The target is the ribosomal silencing factor RsfS from Butyrivibrio.

Target sequence: MDKILNTIYNAIDDKKGGNTRILDISAITTISDYFIVTSGNNYNQVRAIADNVEEELLKKHGMRPERVEGYNNGEWILLDYIDYVIHVFDREQRLFYDIERIWSDGKEIEVK

Starting nanobody binder, numbered sequentially along the chain: EVQLVESGGGLVQAGGSLRLSCVASGIRASLEFMAWYRQPPGNERDWVATIIGGSTNYADSVKGRFTVSRDNAKNTLYLQMNSLEPEDTATYYCWDPLFLIWGQGTLVTVSS

Co-folded model of the target and the binder:
């Protein structure tokens, strides 16, 4: 596993992220390498996961996100690290099921 | 920033055809990982089709009538809709699940 991916996964796991999936999309597109999805049980956990991912990527790799969306909402947060695009959902959000459809429909795409 | 703009909606008689376009813009726009959704009047947004790399999938209600295609040179995703029925009346949206970008939608009205 890529060192950056390992940091992301461990940061998510440390905050008990659920339904964590990593999709390698580098063979499909040139705009990013990894599509990472995880969930929290509530708004506070969603923010805690996102905070820990940001902290660990900065601490261990000196990485800052190109863009962060949805942080103040807490229902769904996008952390855009260019080659690593990370989504943290409150699992009660309808959009979470839309993302699960993408995983289901893309079953022929390499999944780690 | 990625932006999506749908067009091609309008009024069409049952049995007719219509082609919707979704133009993606922005340096990080890609058509390799996209979906079409629709929102019938008074209803929730429903999945229509997904394209992921070379794979396409369709909702049962549109299989055989709708086809997704793309023109990468124009950064345009298409939805070809044939044998339209009044039940196909909806606002149609294209969706970029990687960056969670929705278009503003284009209205399709199918009259009997």
């Amino acid at each position: 596993m890529d060192k950056i991916l390992n940091t992301i996964y461990n940061a998510i796991d440390d905050k008990k992220g659920g339904n964590t999936r990593i999709l390698d999309i580098s063979a499909i597109t040139t705009i990013s390498d990894y599509f990472i999805v995880t969930s929290g049980n509530n708004y506070n956990q969603v923010r805690a996961i996102a905070d820990n991912v940001e902290e660990e990527l900065l601490k261990k790799h000196g990485m800052r996100p190109e863009r962060v969306e949805g942080y103040n909402n807490g229902e769904w947060i996008l952390l855009d690290y260019i080659d690593y695009v990370i989504h943290v959902f409150d699992r009660e959000q309808r959009l979470f099921y839309d993302i699960e459809r993408i995983w289901s429909d893309g079953k022929e795409i390499e999944v780690k | 920033e990625v932006q999506l703009v749908e067009s091609g909606g309008g009024l069409v008689q049952a049995g007719g055809s219509l082609r919707l376009s979704c133009v993606a813009s922005g340096i990080r726009a890609s058509l390799e990982f996209m979906a079409w959704y629709r929102q019938p009047p008074g209803n929730e947004r429903d999945w229509v089709a997904t394209i992921i790399g070379g794979s396409t999938n369709y909702a049962d209600s549109v299989k055989g009538r709708f086809t997704v295609s793309r023109d990468n040179a124009k950064n345009t995703l298409y939805l070809q809709m044939n044998s339209l029925e009044p039940e196909d009346t909806a606002t149609y949206y294209c969706w970029d699940p990687l960056f969670l970008i929705w278009g503003q939608g284009t209205l399709v009205t199918v009259s009997s």

All structures and binding effects described here are computed predictions, not measurements.

## Positions 32 and 98

Should the binder with Glu32 to Asp and Leu98 to Tyr be considered a gain-of-binding variant? No, it is predicted to lose binding. In CDR1, Asp32 gains a hydrogen bond to target Thr29 but leaves target Ile28. In CDR3, Tyr98 keeps the backbone hydrogen bond to target His87 but gives up leucine's contacts with target Ile25 and Phe35. A large, polar-tipped ring may suit this greasy patch poorly, though the paired edits leave the cause open.

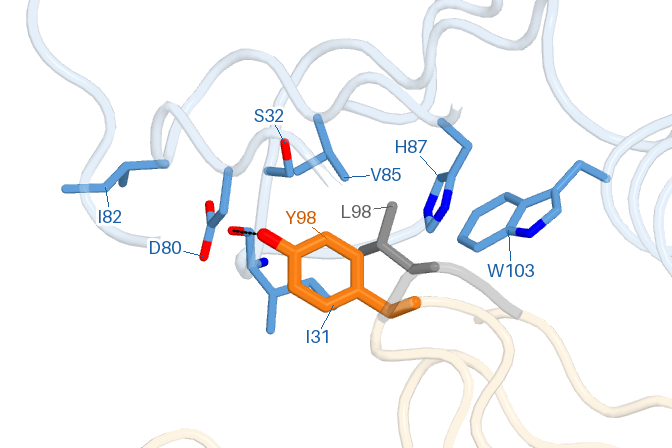
Leu98 to Tyr near target Ile31, Ser32, Val85 and His87, with the old side chain gray, the new one orange and target residues blue. In every panel, a dashed line is a polar contact in that particular model; the text goes by what most predictions agree on, which may be fewer bonds.

## Positions 57, 98 and 99

Is the variant with Asn57 to Lys, Leu98 to Ile and Phe99 to Tyr the better binder? No, it is predicted worse. In CDR2, Lys57 touches target Asp105 as asparagine did, without forming a salt bridge. Ile98 loses target Ile31 and Phe35, while Tyr99 adds target Val85. No edit can be blamed individually.

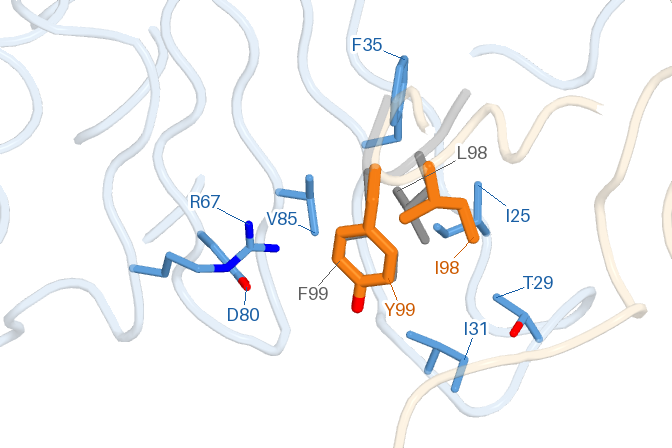
Leu98 to Ile and Phe99 to Tyr near target Ile25, Ile31, Phe35 and Val85.

## Position 32 alone

Is Glu32 to Asp deleterious to binding? No, it is predicted to be neutral, so the starting design remains the parent. The shorter acid stays against target Ile28 and Thr29 and hydrogen-bonds to Thr29, while binder Ser30 loses its own bond to that residue. This looks like an even trade, and it points to Tyr98 as the likely liability in the first variant.

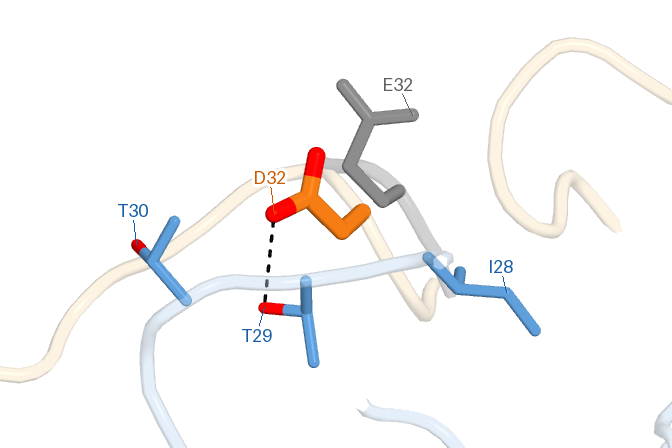
Glu32 to Asp beside target Ile28, Thr29 and Thr30.

## Positions 32, 33 and 100

Do Glu32 to Asp, Phe33 to Trp and Leu100 to Ile disrupt association with the target? No, association is predicted to improve, and this variant becomes the parent. Asp32 again bonds to target Thr29. Trp33 keeps target Phe35 and Ile102 and trades Leu23 for Trp103. Ile100 retains target Trp76 and His87 and also reaches Phe89, Leu95 and Ile99. Fuller coverage of nonpolar surface plausibly helps, although the contribution of each edit is unresolved.

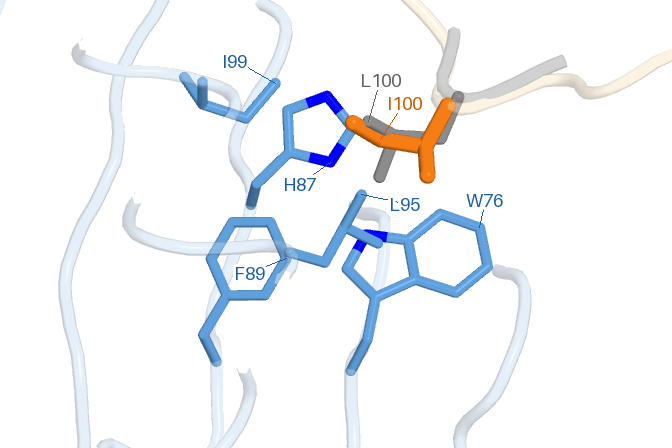
Leu100 to Ile among target Trp76, His87, Phe89, Leu95 and Ile99.

## Position 33

Could Trp33 to Phe give the binder a tighter hold? No, the predicted hold is looser. The smaller ring keeps target Ile102 and finds Ile25, but loses Phe35 and Trp103. This lone reversal shows that Trp33 matters in the parent, probably because its broad ring better spans the target's aromatic residues.

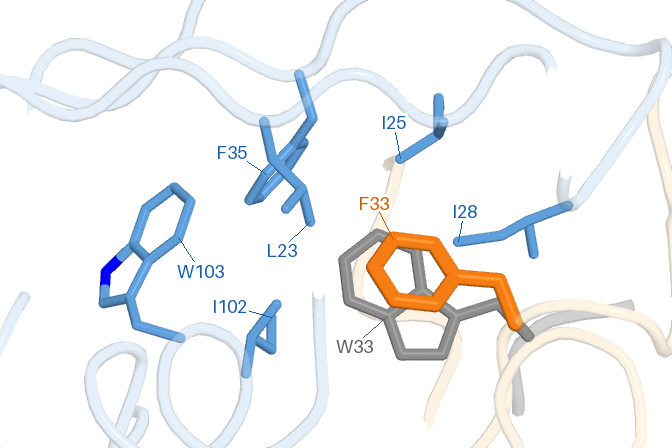
Trp33 to Phe near target Ile25, Phe35, Ile102 and Trp103.

## Positions 98, 99 and 100

Should Leu98 to Ile, Phe99 to Tyr and Ile100 to Leu count as a gain of binding? No, the model predicts a loss. Ile98 exchanges target Ser32 and Phe35 for Ile25, and Tyr99 touches the same residues as phenylalanine. Leu100 no longer reaches target Leu95 and Ile99. That thinner packing may contribute, but it is not tested separately.

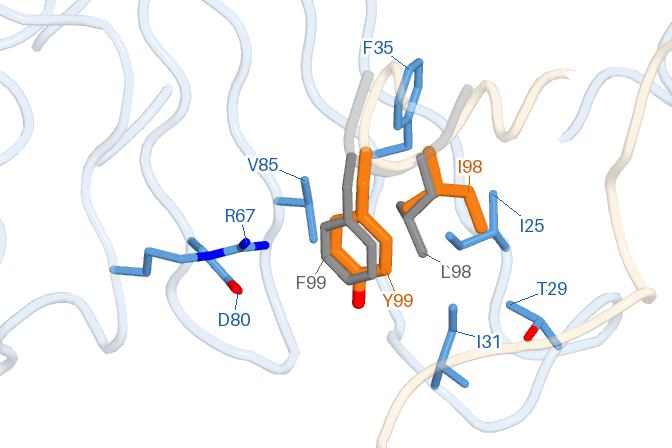
Leu98 to Ile and Phe99 to Tyr beside target Ile25, Ile31, Phe35 and Val85.

## Position 98

Is the Leu98 to Ala variant predicted to be the better binder? No, it is predicted far worse. The backbone hydrogen bond to target His87 survives, but a methyl group cannot replace leucine's contacts with target Ile31, Ser32, Phe35 and Val85. The position evidently needs a side chain that fills this mostly hydrophobic space.

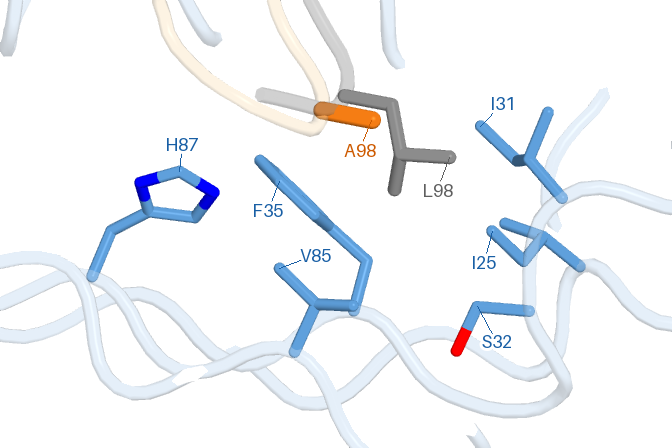
Leu98 to Ala near target Ile31, Ser32, Phe35, Val85 and His87.

## Tyrosine at position 32

Is Asp32 to Tyr deleterious to binding? Yes, the predicted harm is large. Tyrosine rests against target Ile28 but forfeits both the hydrogen bond and the packing with target Thr29. Next door, binder Trp33 loses target Trp103. A ring seems a poor substitute for a compact hydrogen-bond acceptor beside this target loop.

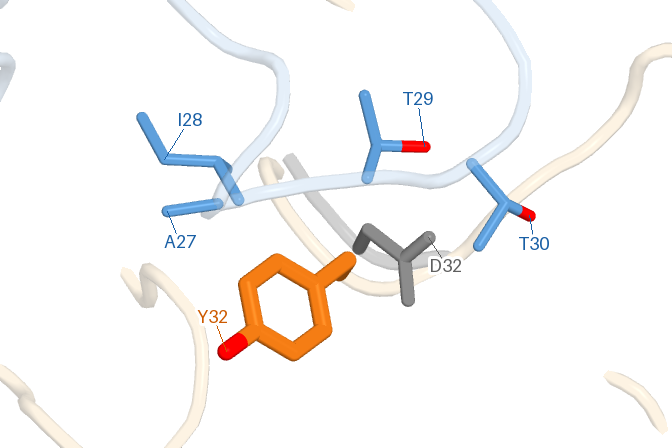
Asp32 to Tyr beside target Ile28, Thr29 and Thr30.

## Positions 30, 53 and 99

Do Ser30 to Arg, Gly53 to Leu and Phe99 to Ile disrupt association? Yes, severely, according to the prediction. In the parent, Ser30 touches target Ile31, Gly53 of CDR2 grazes target Ile28, and Phe99 lies against target Ile31 and Val85. The variant cannot be placed reliably on the target, so there are no new contacts to interpret. Added bulk at 30 or 53, or the missing ring at 99, could each be responsible.

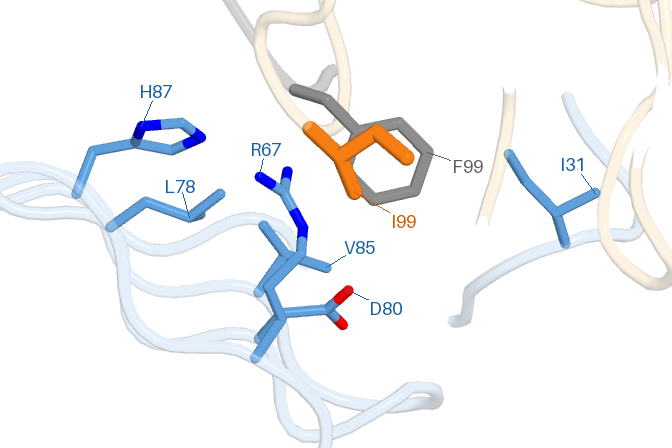
Phe99 to Ile with target Ile31, Leu78, Val85 and His87.

## Positions 32 and 53

Could Asp32 to Ser with Gly53 to Glu tighten the hold? No, a looser hold is predicted. Ser32 still touches target Thr29 but no longer hydrogen-bonds to it. Glu53, like glycine, only brushes target Ile28, so its charge finds no partner. Either change could account for the decline.

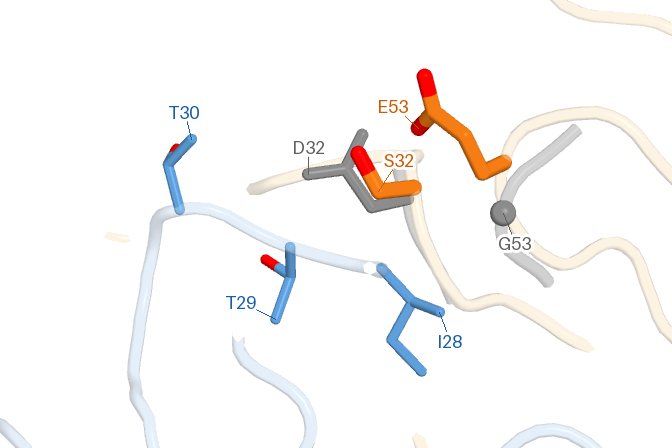
Asp32 to Ser and Gly53 to Glu near target Ile28, Thr29 and Thr30.

## Tryptophan at position 32

Should Asp32 to Trp be considered a gain-of-binding variant? No, it is predicted to lose a great deal of binding. The indole reaches target Ile25 and Ile28 but abandons Thr29. As with tyrosine, nonpolar contact apparently fails to repay the loss of the acid and its hydrogen bond.

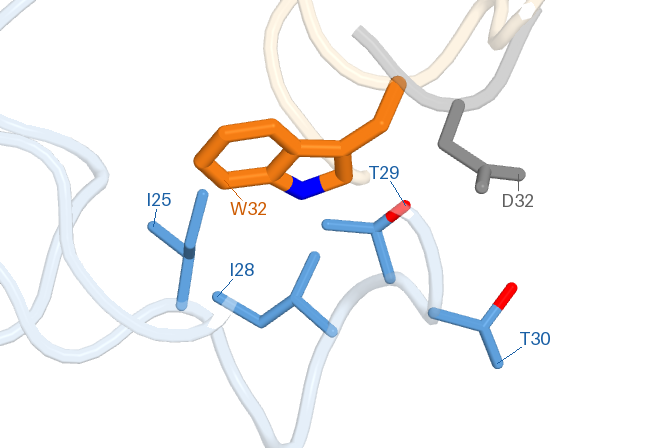
Asp32 to Trp near target Ile25, Ile28 and Thr29.

## Position 95

Is the Trp95 to Leu variant the better binder? Yes, it is predicted better and becomes the parent. This CDR3 tryptophan lay against target Leu95, Asp98, Ile99 and Ile102, whereas the new leucine only skims the target's Leu95. Binder Glu44, in the framework, gains contact with target Arg94. The contacts do not readily explain the improvement, though a smaller side chain may relieve crowding against the target helix.

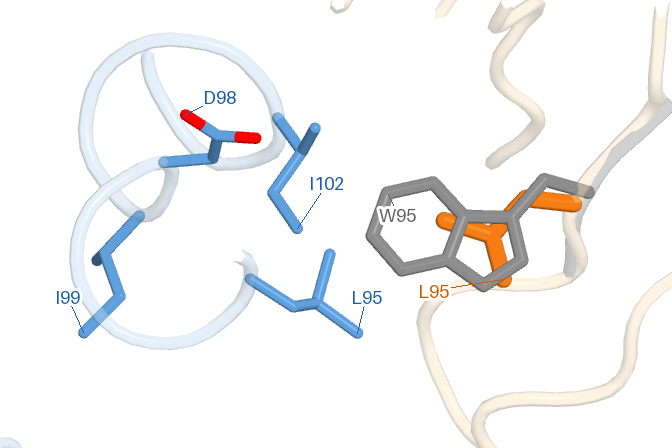
Binder Trp95 to Leu facing target Leu95, Asp98, Ile99 and Ile102.

## Positions 30 and 55

Are Ser30 to Lys and Ser55 to Tyr deleterious together? Yes, they are predicted to be strongly so. Lys30 still touches target Ile31, but Tyr55 in CDR2 loses serine's hydrogen bond to target Asp105 and finds no lasting replacement. Binder Arg28 also loses its hydrogen bonds to the backbone of target Ile31 and Ile82. These polar losses may explain the drop, without showing which edit matters more.

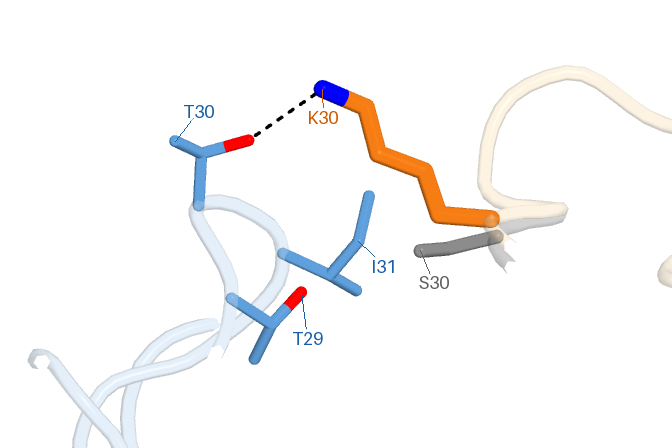
Ser30 to Lys beside target Thr29, Thr30 and Ile31.

## Position 30 alone

Does Ser30 to Tyr disrupt association with the target? Yes, the predicted disruption is large. Both side chains touch target Ile31 and nothing else changes, so the contacts offer no explanation. One possibility is that CDR1 accommodates a bulky residue poorly here.

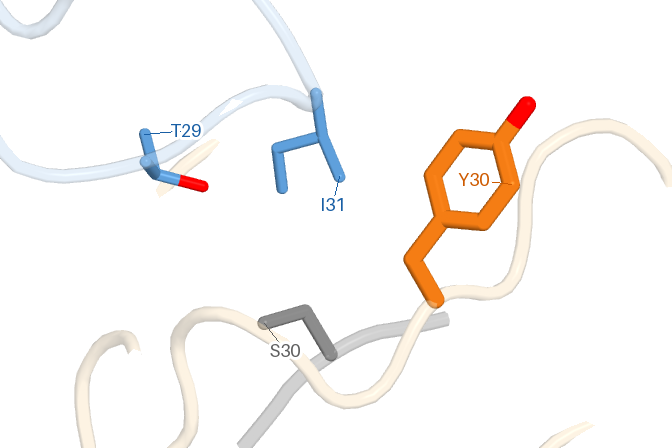
Ser30 to Tyr beside target Thr29 and Ile31.

## Positions 30, 55 and 97

Could Ser30 to Ala, Ser55 to Thr and Pro97 to Lys give a tighter hold? No, the modelled hold is much looser. Ala30 keeps target Ile31, while Thr55 loses the bond to target Asp105. In CDR3, Lys97 stays against target Ile102 and adds a salt bridge to target Glu108. However, the binder shifts position, and its Trp33 leaves target Ile102. Removing a rigid proline may unsettle the loop, but the other edits could also be responsible.

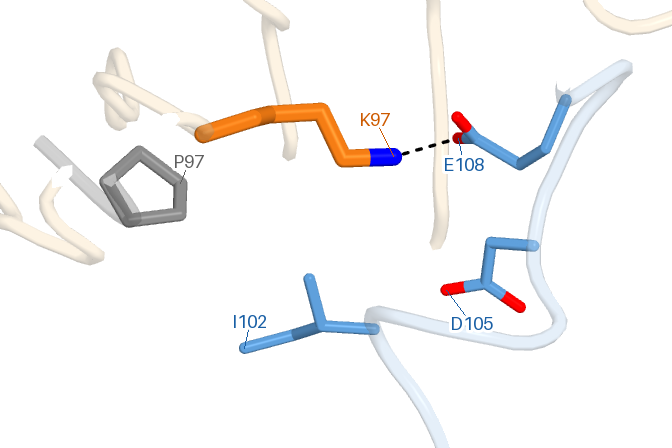
Pro97 to Lys with target Ile102, Asp105 and Glu108.

## Positions 32, 95 and 98

Should Asp32 to Glu, Leu95 to Gly and Leu98 to Glu count as a gain of binding? No, a large loss is predicted, and the model finds no trustworthy binding arrangement. Glutamate was tolerated at 32 in the starting design, so suspicion falls elsewhere. Glu98 would bring a charge to where leucine met target Ile31 and Val85, and Gly95 could make CDR3 too flexible.

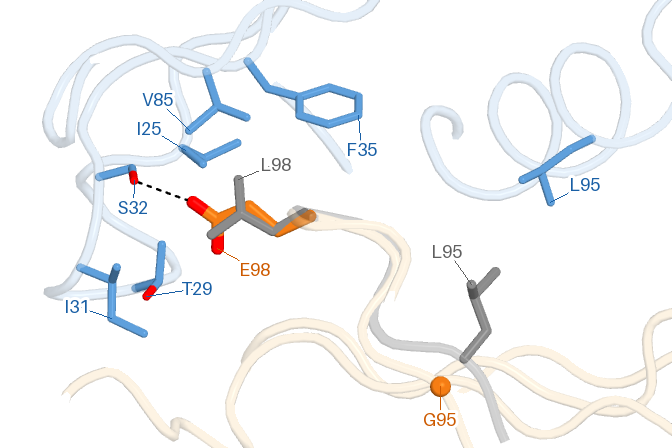
Binder Leu98 to Glu and Leu95 to Gly with target Ile31, Phe35, Val85 and Leu95.

## Positions 30 and 98

Is the variant with Ser30 to Asn and Leu98 to Ile the better binder? Yes, it is predicted better and becomes the parent. Asn30, still small and polar, maintains contact with target Ile31. Ile98 keeps target Ile31 and the backbone bond to His87, while trading Ser32 and Val85 for Ile25. These modest changes single out neither edit. Ile98 also appeared in earlier losing variants, always with Tyr99, so its effect may depend on its company.

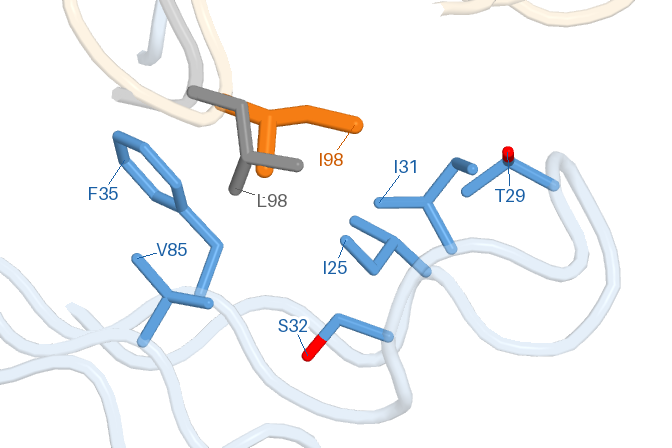
Leu98 to Ile near target Ile25, Ile31, Ser32 and Val85.

## Positions 50, 98 and 99

Are Thr50 to Arg, Ile98 to Leu and Phe99 to Tyr deleterious to binding? Yes, the predicted damage is large. In CDR2, Arg50 replaces threonine's hydrogen bond to target Asp105 with a salt bridge. Leu98 returns to target Ser32 and Val85 and leaves Ile25, while Tyr99 adds no new contact. Meanwhile, binder Asp32 loses its bond to target Thr29, and binder Arg28 its bond to the backbone of target Ile82. The salt bridge may come at the expense of CDR1's fit, though no edit is isolated.

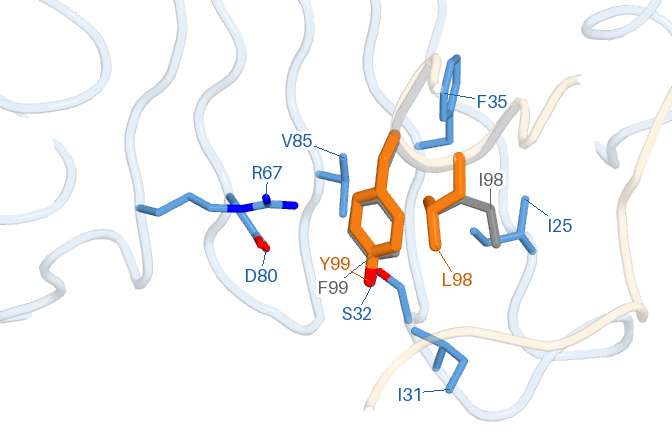
Ile98 to Leu and Phe99 to Tyr near target Ile25, Ile31, Ser32 and Val85.

## Positions 32 and 97

Do Asp32 to His and Pro97 to Leu disrupt association? Yes, the model predicts a major disruption. His32 makes no stable contact where aspartate engaged target Ile28 and Thr29. Leu97 touches target Ile102 as proline did, but binder Trp33 loses that residue. New framework bonds to target Arg94 do not compensate. The result fits the earlier trouble with rings at 32, although losing the proline may also matter.

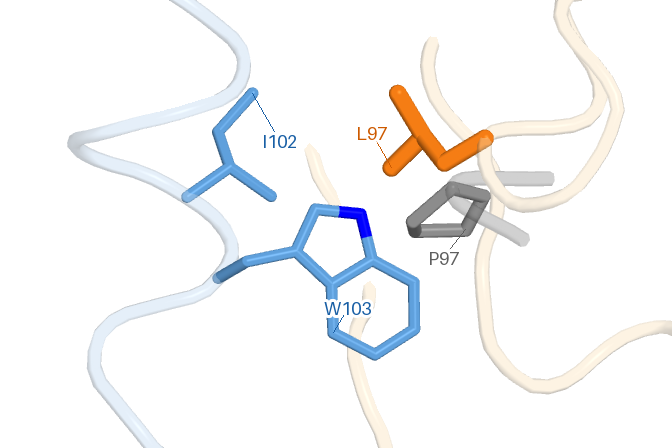
Pro97 to Leu beside target Ile102 and Trp103.

## The resulting design

The best design overall carries Ser30 to Asn, Glu32 to Asp, Phe33 to Trp, Trp95 to Leu, Leu98 to Ile and Leu100 to Ile. It is predicted to bind far better than the starting nanobody, with a confidently modelled interface.

Final sequence: EVQLVESGGGLVQAGGSLRLSCVASGIRANLDWMAWYRQPPGNERDWVATIIGGSTNYADSVKGRFTVSRDNAKNTLYLQMNSLEPEDTATYYCLDPIFIIWGQGTLVTVSS

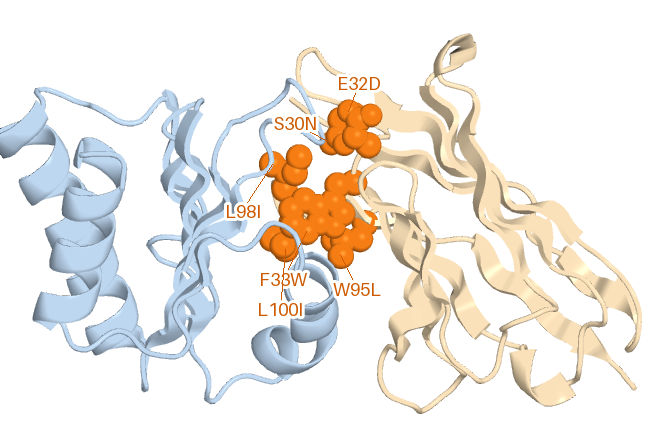
The whole final complex, with the target pale blue, the binder pale orange and side chains that differ from the start as orange spheres.

## What this target wants

The predictions favor well-fitted hydrophobic side chains at the center. Binder Trp33 covers target Leu23, Ile25, Phe35 and Ile102, and outperforms phenylalanine. Position 98 suits leucine or isoleucine against target Ile31, with its backbone bonded to target His87. The best design also places Phe99 against target Ile31 and Val85, and Ile100 against target Trp76, His87, Phe89 and Ile99. At binder position 95, leucine is preferred to tryptophan, so more contact is not always better.

Around that center, the predictions favor an acid at binder position 32 beside target Thr29, and serine or asparagine at 30. The best design retains binder Arg28, which forms a salt bridge with target Asp80, and Thr50, which hydrogen-bonds to target Asp105.

The clearest things to avoid are aromatic rings at binder positions 30 and 32, and alanine at 98. Tyrosine or glutamate at 98, tyrosine at 99, and replacements of Thr50, Gly53, Ser55 or Pro97 appear only in losing combinations, so they are suspect without being individually shown to be harmful.